Q: The target is the plasmid stabilization system protein ParE from Balneolaceae: MSNLAFELDDAAEAEFYDIIEYYKQFDKELSLDFVKEFDDAVQRLMKFPKAGHPYLHQTQRIFLNRFPYAIVYKLYRDELIVVFAIMHMRRKPDYWEKRLNP

The starting nanobody, numbered sequentially along its chain, is: QVQLQESGGGLVQAGGSLRLSCAASGNTSNIKAMGWYRQAPGKEREFVAGITNIGITQYADSVKGRFTISRDNAKNTVYLQMNSLKPEDTAVYYCAVRVNGSNFLISDIDYWGQGTQVTVSS

Predicted complex (target, then binder):
Amino acid sequence: MSNLAFELDDAAEAEFYDIIEYYKQFDKELSLDFVKEFDDAVQRLMKFPKAGHPYLHQTQRIFLNRFPYAIVYKLYRDELIVVFAIMHMRRKPDYWEKRLNP
Amino acid sequence: QVQLQESGGGLVQAGGSLRLSCAASGNTSNIKAMGWYRQAPGKEREFVAGITNIGITQYADSVKGRFTISRDNAKNTVYLQMNSLKPEDTAVYYCAVRVNGSNFLISDIDYWGQGTQVTVSS
Repeated sequence: MSNLAFELDDAAEAEFYDIIEYYKQFDKELSLDFVKEFDDAVQRLMKFPKAGHPYLHQTQRIFLNRFPYAIVYKLYRDELIVVFAIMHMRRKPDYWEKRLNP
Repeated sequence: QVQLQESGGGLVQAGGSLRLSCAASGNTSNIKAMGWYRQAPGKEREFVAGITNIGITQYADSVKGRFTISRDNAKNTVYLQMNSLKPEDTAVYYCAVRVNGSNFLISDIDYWGQGTQVTVSS
């Protein structure tokens, strides 16, 4: 089985840090729980890149369990996964669309 | 420009451990990810491990559970702790850096180190 490559869009990276800072305001342990769950979700995504739910603009998404966020991603040529958003479930469904065409 | 200096390679018996280091210098503010590749004689260079700015790690299946990648962002240095080494781990290990993205597709690597030899004897 070929190793998949992983890419995190710069805007998604910024969202990661924003979410961490948001949870730190309430409880440092909660922010660490988010980091752990996010890392676990990315590792699952890397193992099973085609198992995510179909989403807008030919992307897929997988959901975190304890936190109201989804990872929005696209698989390219069975060799590269790009995460375009760490999306709060109450945001507009395709606010990240322009990230597909940088 | 980014310059890379690997260290920590050498000769070790099977079952042993080594720690590789790669220090980046020059224009390091744009580094998005750092990692390691290796090339055994007669084989193609292959991905070993990588780590992004936010700490997401990726490992080749052949090294999972035995190798651990880590980094010190303040020093722009990445480390590869190699435990339970096997003769098939024998290779030249190359540090790799991304500045134009964070993936570890070999064709997208922006900078390469000179390599450090790791030899695992039985």

A: All structures and binding effects here are computed predictions, and none has been measured.

Q: How do Gln58Asn in CDR2 and Ser107Glu in CDR3 fare together?

A: The pair scores above the starting design and is carried forward. The shorter Asn58 keeps the hydrogen bond to the target's Leu4 backbone but loses contact with its Met46. Ser107 has no steady partner, while Glu107 sits near the like-charged target Glu79. These contacts don't explain the gain, and neither replacement can be credited alone.

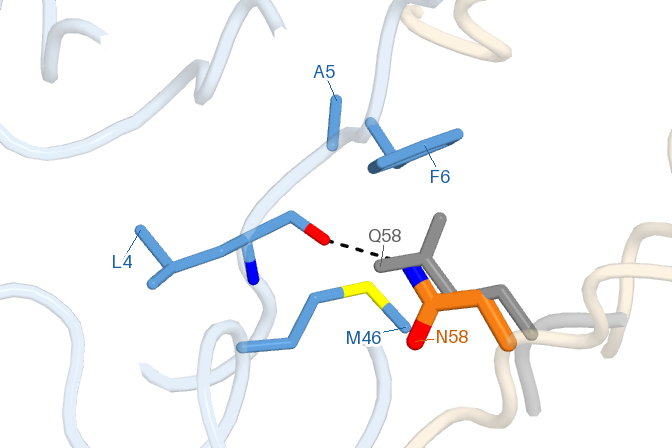
Gln58Asn near target Leu4, Ala5, Phe6 and Met46, with the old side chain gray, the new one orange and target residues blue. The close-ups each come from a single predicted structure, whose polar contacts are dashed; the text goes by what most predictions agree on, which may be fewer bonds.

Q: What does Thr52Ile do in CDR2?

A: It is predicted to strengthen binding and joins the best design so far. Threonine only grazes the target's Phe6, whereas isoleucine rests against both Phe6 and Leu8. Covering this hydrophobic stretch of strand probably outweighs the accompanying loss of a salt bridge between binder Lys32 and target Glu13.

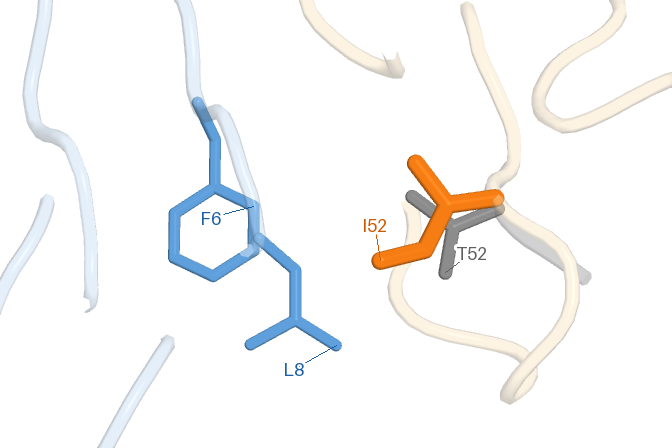
Thr52Ile beside target Phe6 and Leu8.

Q: And Asn103Val in CDR3?

A: That scores far below the best design so far. Asn103 hydrogen-bonds to the target's Glu7 through both backbone and side chain, and lies against Glu7 and Leu80. With valine, no reliable complex is predicted, possibly because its side chain cannot hydrogen-bond.

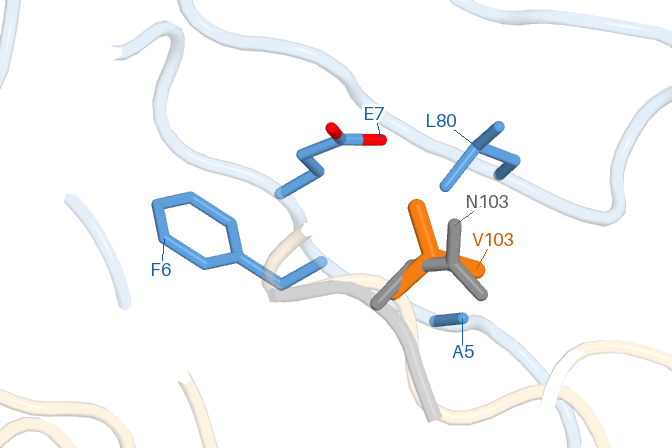
Asn103Val with target Ala5, Phe6, Glu7 and Leu80.

Q: What about Gly101Asn in the same loop?

A: This variant is expected to be a much weaker binder. Glycine just brushes the target's Glu7; asparagine brushes Glu7 through Asp10, and the nanobody shifts. Binder Ser102 loses its hydrogen bonds to target Glu7 and Leu8, and binder Ile56 leaves target Phe6. The loop may need glycine's small size or flexibility.

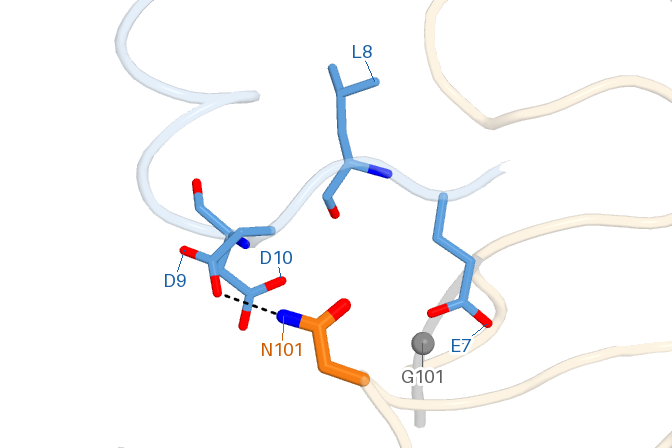
Gly101Asn alongside target Glu7, Leu8, Asp9 and Asp10.

Q: How does Lys32Gly in CDR1 turn out?

A: It is predicted to be very harmful. Lys32 forms a salt bridge with Asp10 on a target helix. Glycine cannot supply that charge, which may be why no dependable binding arrangement emerges.

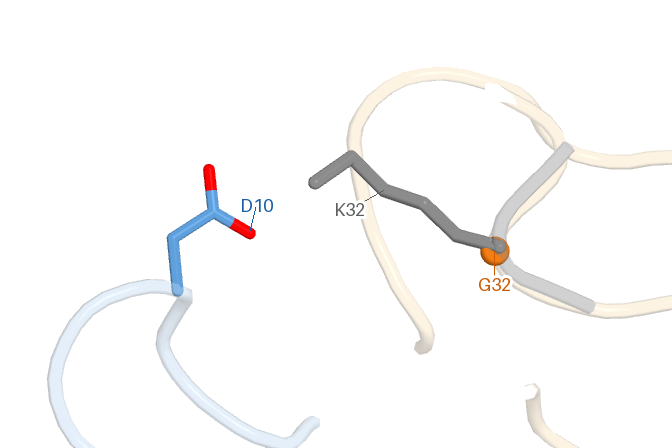
Lys32Gly near target Asp10, with the variant laid onto the earlier design's pose.

Q: What happens with Ile56Asn in CDR2 plus Gly101Tyr in CDR3?

A: Together they score far below the best design so far, and the nanobody's placement becomes uncertain. Ile56 nestles among the target's Phe6, Phe38, Asp39 and Val42, a largely hydrophobic site, while Gly101 skims its Glu7. Added polarity at the first position or bulk at the second could be responsible; this step cannot separate them.

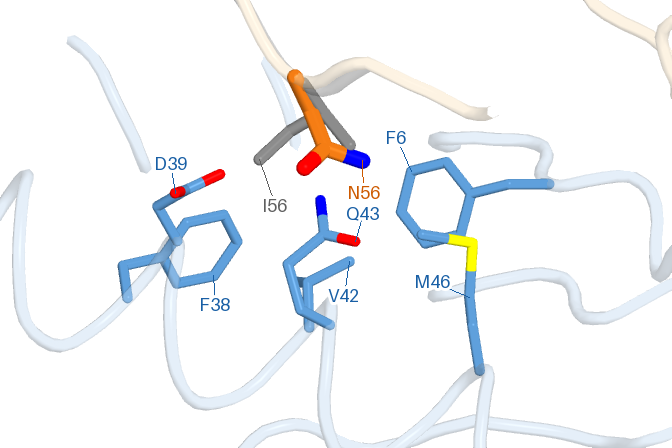
Ile56Asn among target Phe6, Phe38, Asp39, Val42, Gln43 and Met46, with the variant laid onto the earlier design's pose.

Q: What is the effect of Arg98Thr in CDR3?

A: Binding is predicted to weaken sharply, with no trustworthy complex. Arg98 makes only glancing contact with the target's Glu7, so the contacts don't explain so large a drop. It might support the loop's shape or offer a favorable charge near an acidic surface.

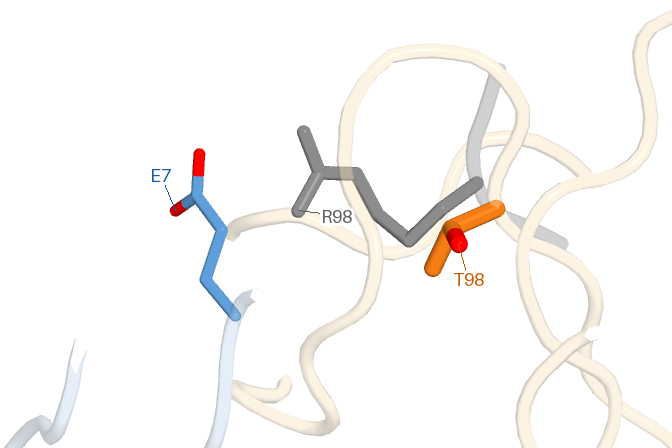
Arg98Thr near target Glu7.

Q: Where does Asn53Arg in CDR2 land?

A: It scores above the best design so far and is kept. Asparagine lightly touches the target's Glu13 and Tyr17, while the longer, positively charged arginine forms a salt bridge with Glu13. Pairing with this helix's acidic side chain is the likely source of the gain.

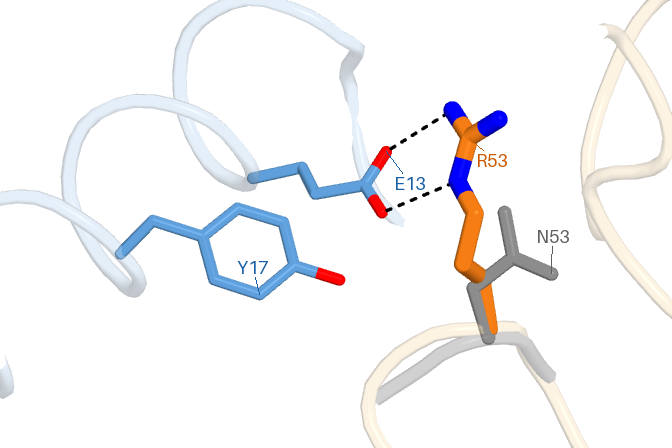
Asn53Arg beside target Glu13 and Tyr17.

Q: How does Lys32Leu compare?

A: A much weaker binder is expected, and its position on the target is unresolved. Leucine restores bulk that glycine lacks, but cannot make lysine's salt bridge to target Asp10. Both results suggest that the positive charge is what counts.

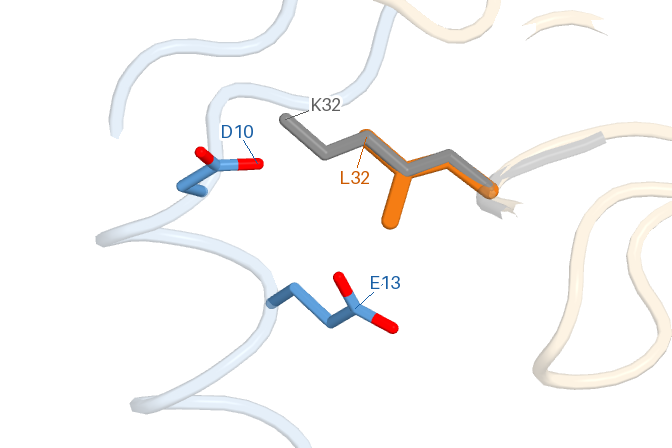
Lys32Leu near target Asp10 and Glu13, with the variant laid onto the earlier design's pose.

Q: And Ile56Asn by itself?

A: It is predicted to be harmful. Asparagine hydrogen-bonds to the target's Asp39 but gives up isoleucine's fit against Phe6, Phe38 and Val42. Although binder Ile54 gains contact with target Phe38, this seems a poor trade for hydrophobic burial. The drop is milder than with Gly101Tyr included, hinting that tyrosine adds harm, though Arg53 is now present too.

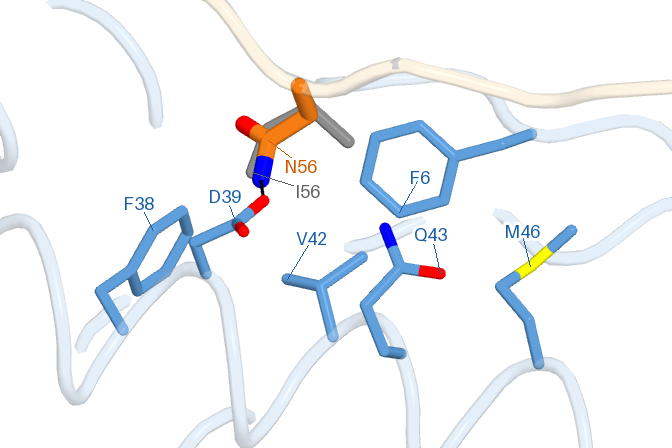
Ile56Asn among target Phe6, Phe38, Asp39, Val42, Gln43 and Met46.

Q: What does Lys32Gly do now that the binder has Arg53?

A: It again scores far below the best design so far, with no convincing complex. Arg53's pairing with target Glu13 apparently cannot stand in for Lys32's pairing with target Asp10.

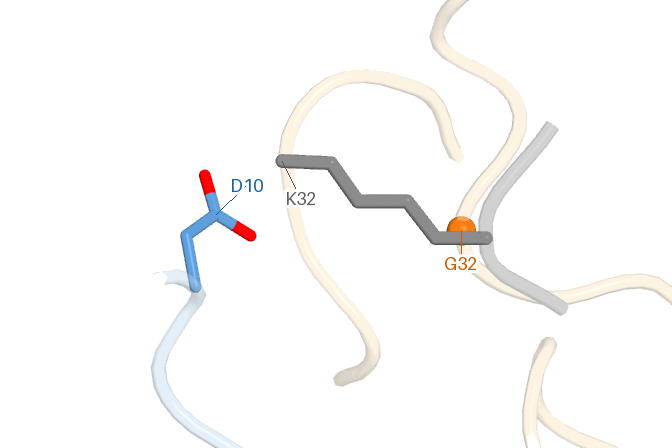
Lys32Gly near target Asp10.

Q: How about Arg53Phe in CDR2 with Leu105Arg in CDR3?

A: The combination is predicted to weaken binding greatly, and the nanobody has no reliable placement. Phenylalanine cannot keep Arg53's salt bridge to target Glu13, and arginine puts a charge where Leu105 lies against the target's nonpolar Ala5 and Leu80. Either or both could account for the loss.

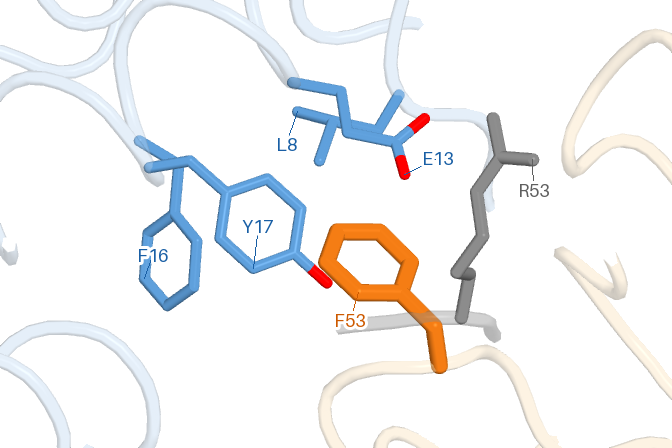
Arg53Phe with target Leu8, Glu13, Phe16 and Tyr17.

Q: What comes of Gly101Ala?

A: It scores below the best design so far. Like glycine, alanine only skims the target's Glu7, but binder Ser102 and Asn103 lose their backbone hydrogen bonds to that residue. Even a methyl group seems to disturb the loop's fit, though less than asparagine does.

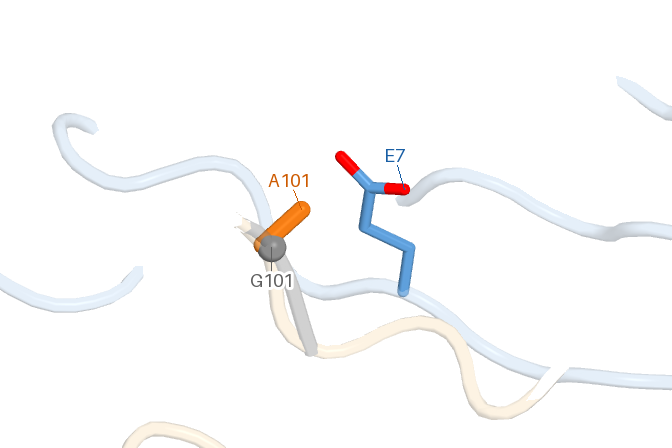
Gly101Ala next to target Glu7.

Q: And Phe104Leu in CDR3?

A: It is predicted to be harmless, with no real gain, so Phe104 stays. Phenylalanine only grazes the target's Ala5, and leucine has no consistent partner. This side chain probably contributes little to the interface.

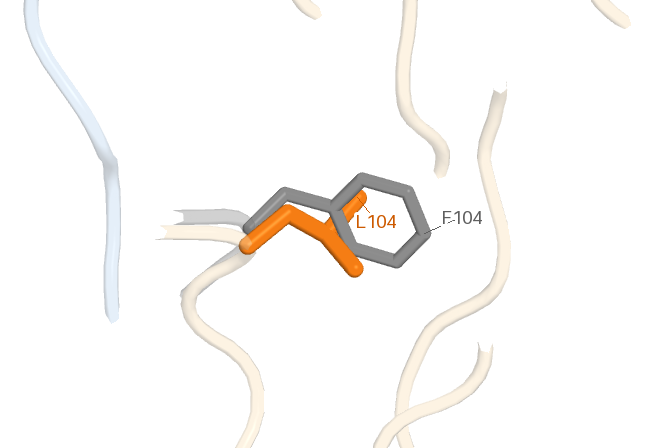
Phe104Leu, with no target residue close enough to be drawn.

Q: How does Asn103Phe fare?

A: This variant is expected to be a far weaker binder. Phenylalanine trades asparagine's contacts with target Glu7 and Leu80 for target Tyr76 and Val82, and the binder's framework Phe47 meets target Asn3, Leu4 and Ala5. Meanwhile, binder Ser102 loses its hydrogen bonds to target Glu7 and Leu8, and binder Leu105 leaves target Ala5. As with valine, a nonpolar side chain seems unable to hold the loop in place.

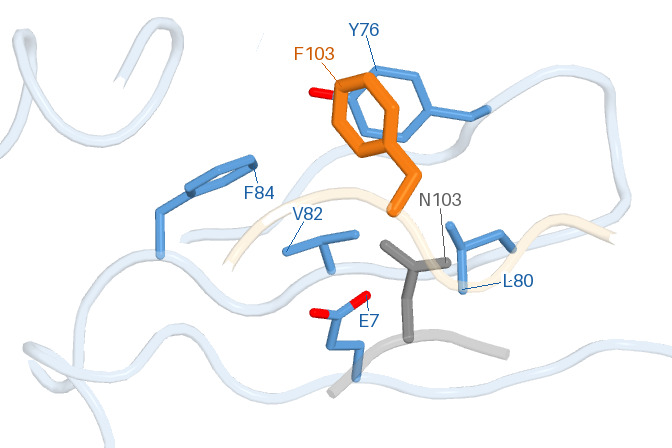
Asn103Phe with target Glu7, Tyr76, Leu80, Val82 and Phe84, with the old binder laid onto the new pose.

Q: What does Ile54Tyr do in CDR2?

A: It is predicted to be very harmful, leaving the complex ill-defined. Ile54 fits among the target's Leu8, Glu13, Phe16 and Tyr17, between strand and helix. Tyrosine is probably too large for that space.

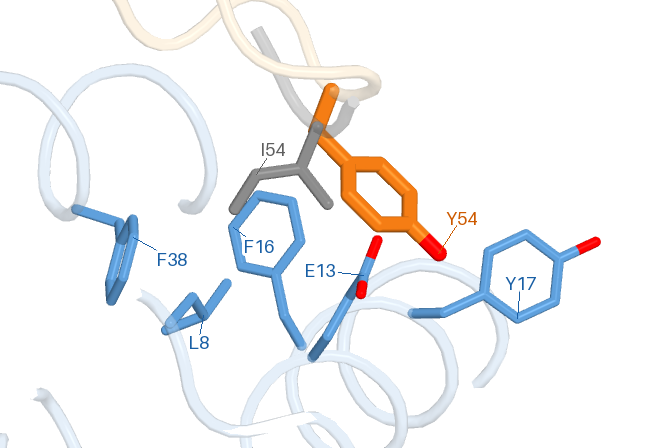
Ile54Tyr among target Leu8, Glu13, Phe16, Tyr17 and Phe38.

Q: Which design is best overall?

A: The one carrying Thr52Ile, Asn53Arg, Gln58Asn and Ser107Glu. It scores far above the start, and its interface is predicted with confidence. Its sequence is: QVQLQESGGGLVQAGGSLRLSCAASGNTSNIKAMGWYRQAPGKEREFVAGIIRIGITNYADSVKGRFTISRDNAKNTVYLQMNSLKPEDTAVYYCAVRVNGSNFLIEDIDYWGQGTQVTVSS

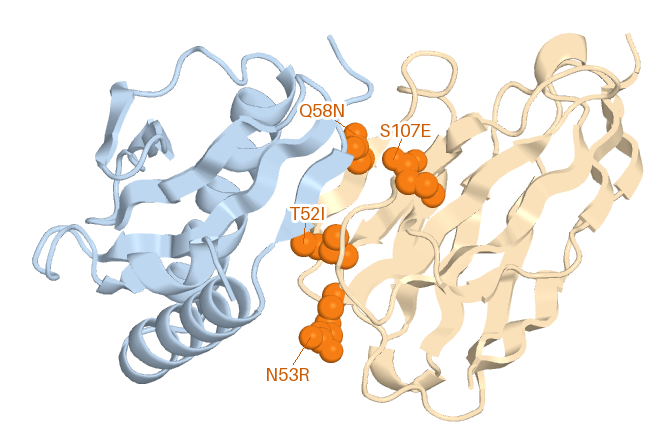
The whole final complex, with the target pale blue, the binder pale orange and side chains that differ from the start as orange spheres.

Q: What does this target want from a binder?

A: The predictions favor aliphatic side chains in CDR2: Ile52 against target Phe6 and Leu8, Ile54 beside target Leu8, Phe16 and Tyr17, and Ile56 against target Phe6, Phe38 and Val42. They also favor positive charges facing the acidic helix, with Lys32 at target Asp10 and Arg53 at target Glu13.

In CDR3, they favor glycine at 101 and asparagine at 103, which appear to let Ser102 and Asn103 hydrogen-bond along the target strand at Glu7 and Leu8. Arg98 is also favored, for unclear reasons, while position 104 tolerates leucine. Binder Leu105 covers target Ala5 and Leu80, and binder Thr57 and Asn58 hydrogen-bond to target Gln43 and Leu4, though their individual contributions are not isolated.

The replacements to avoid, by these predictions, are those that remove the binder's charge at 32 or 98, put a bulky aromatic at 54, make 56 polar, add a side chain at 101 or make 103 nonpolar.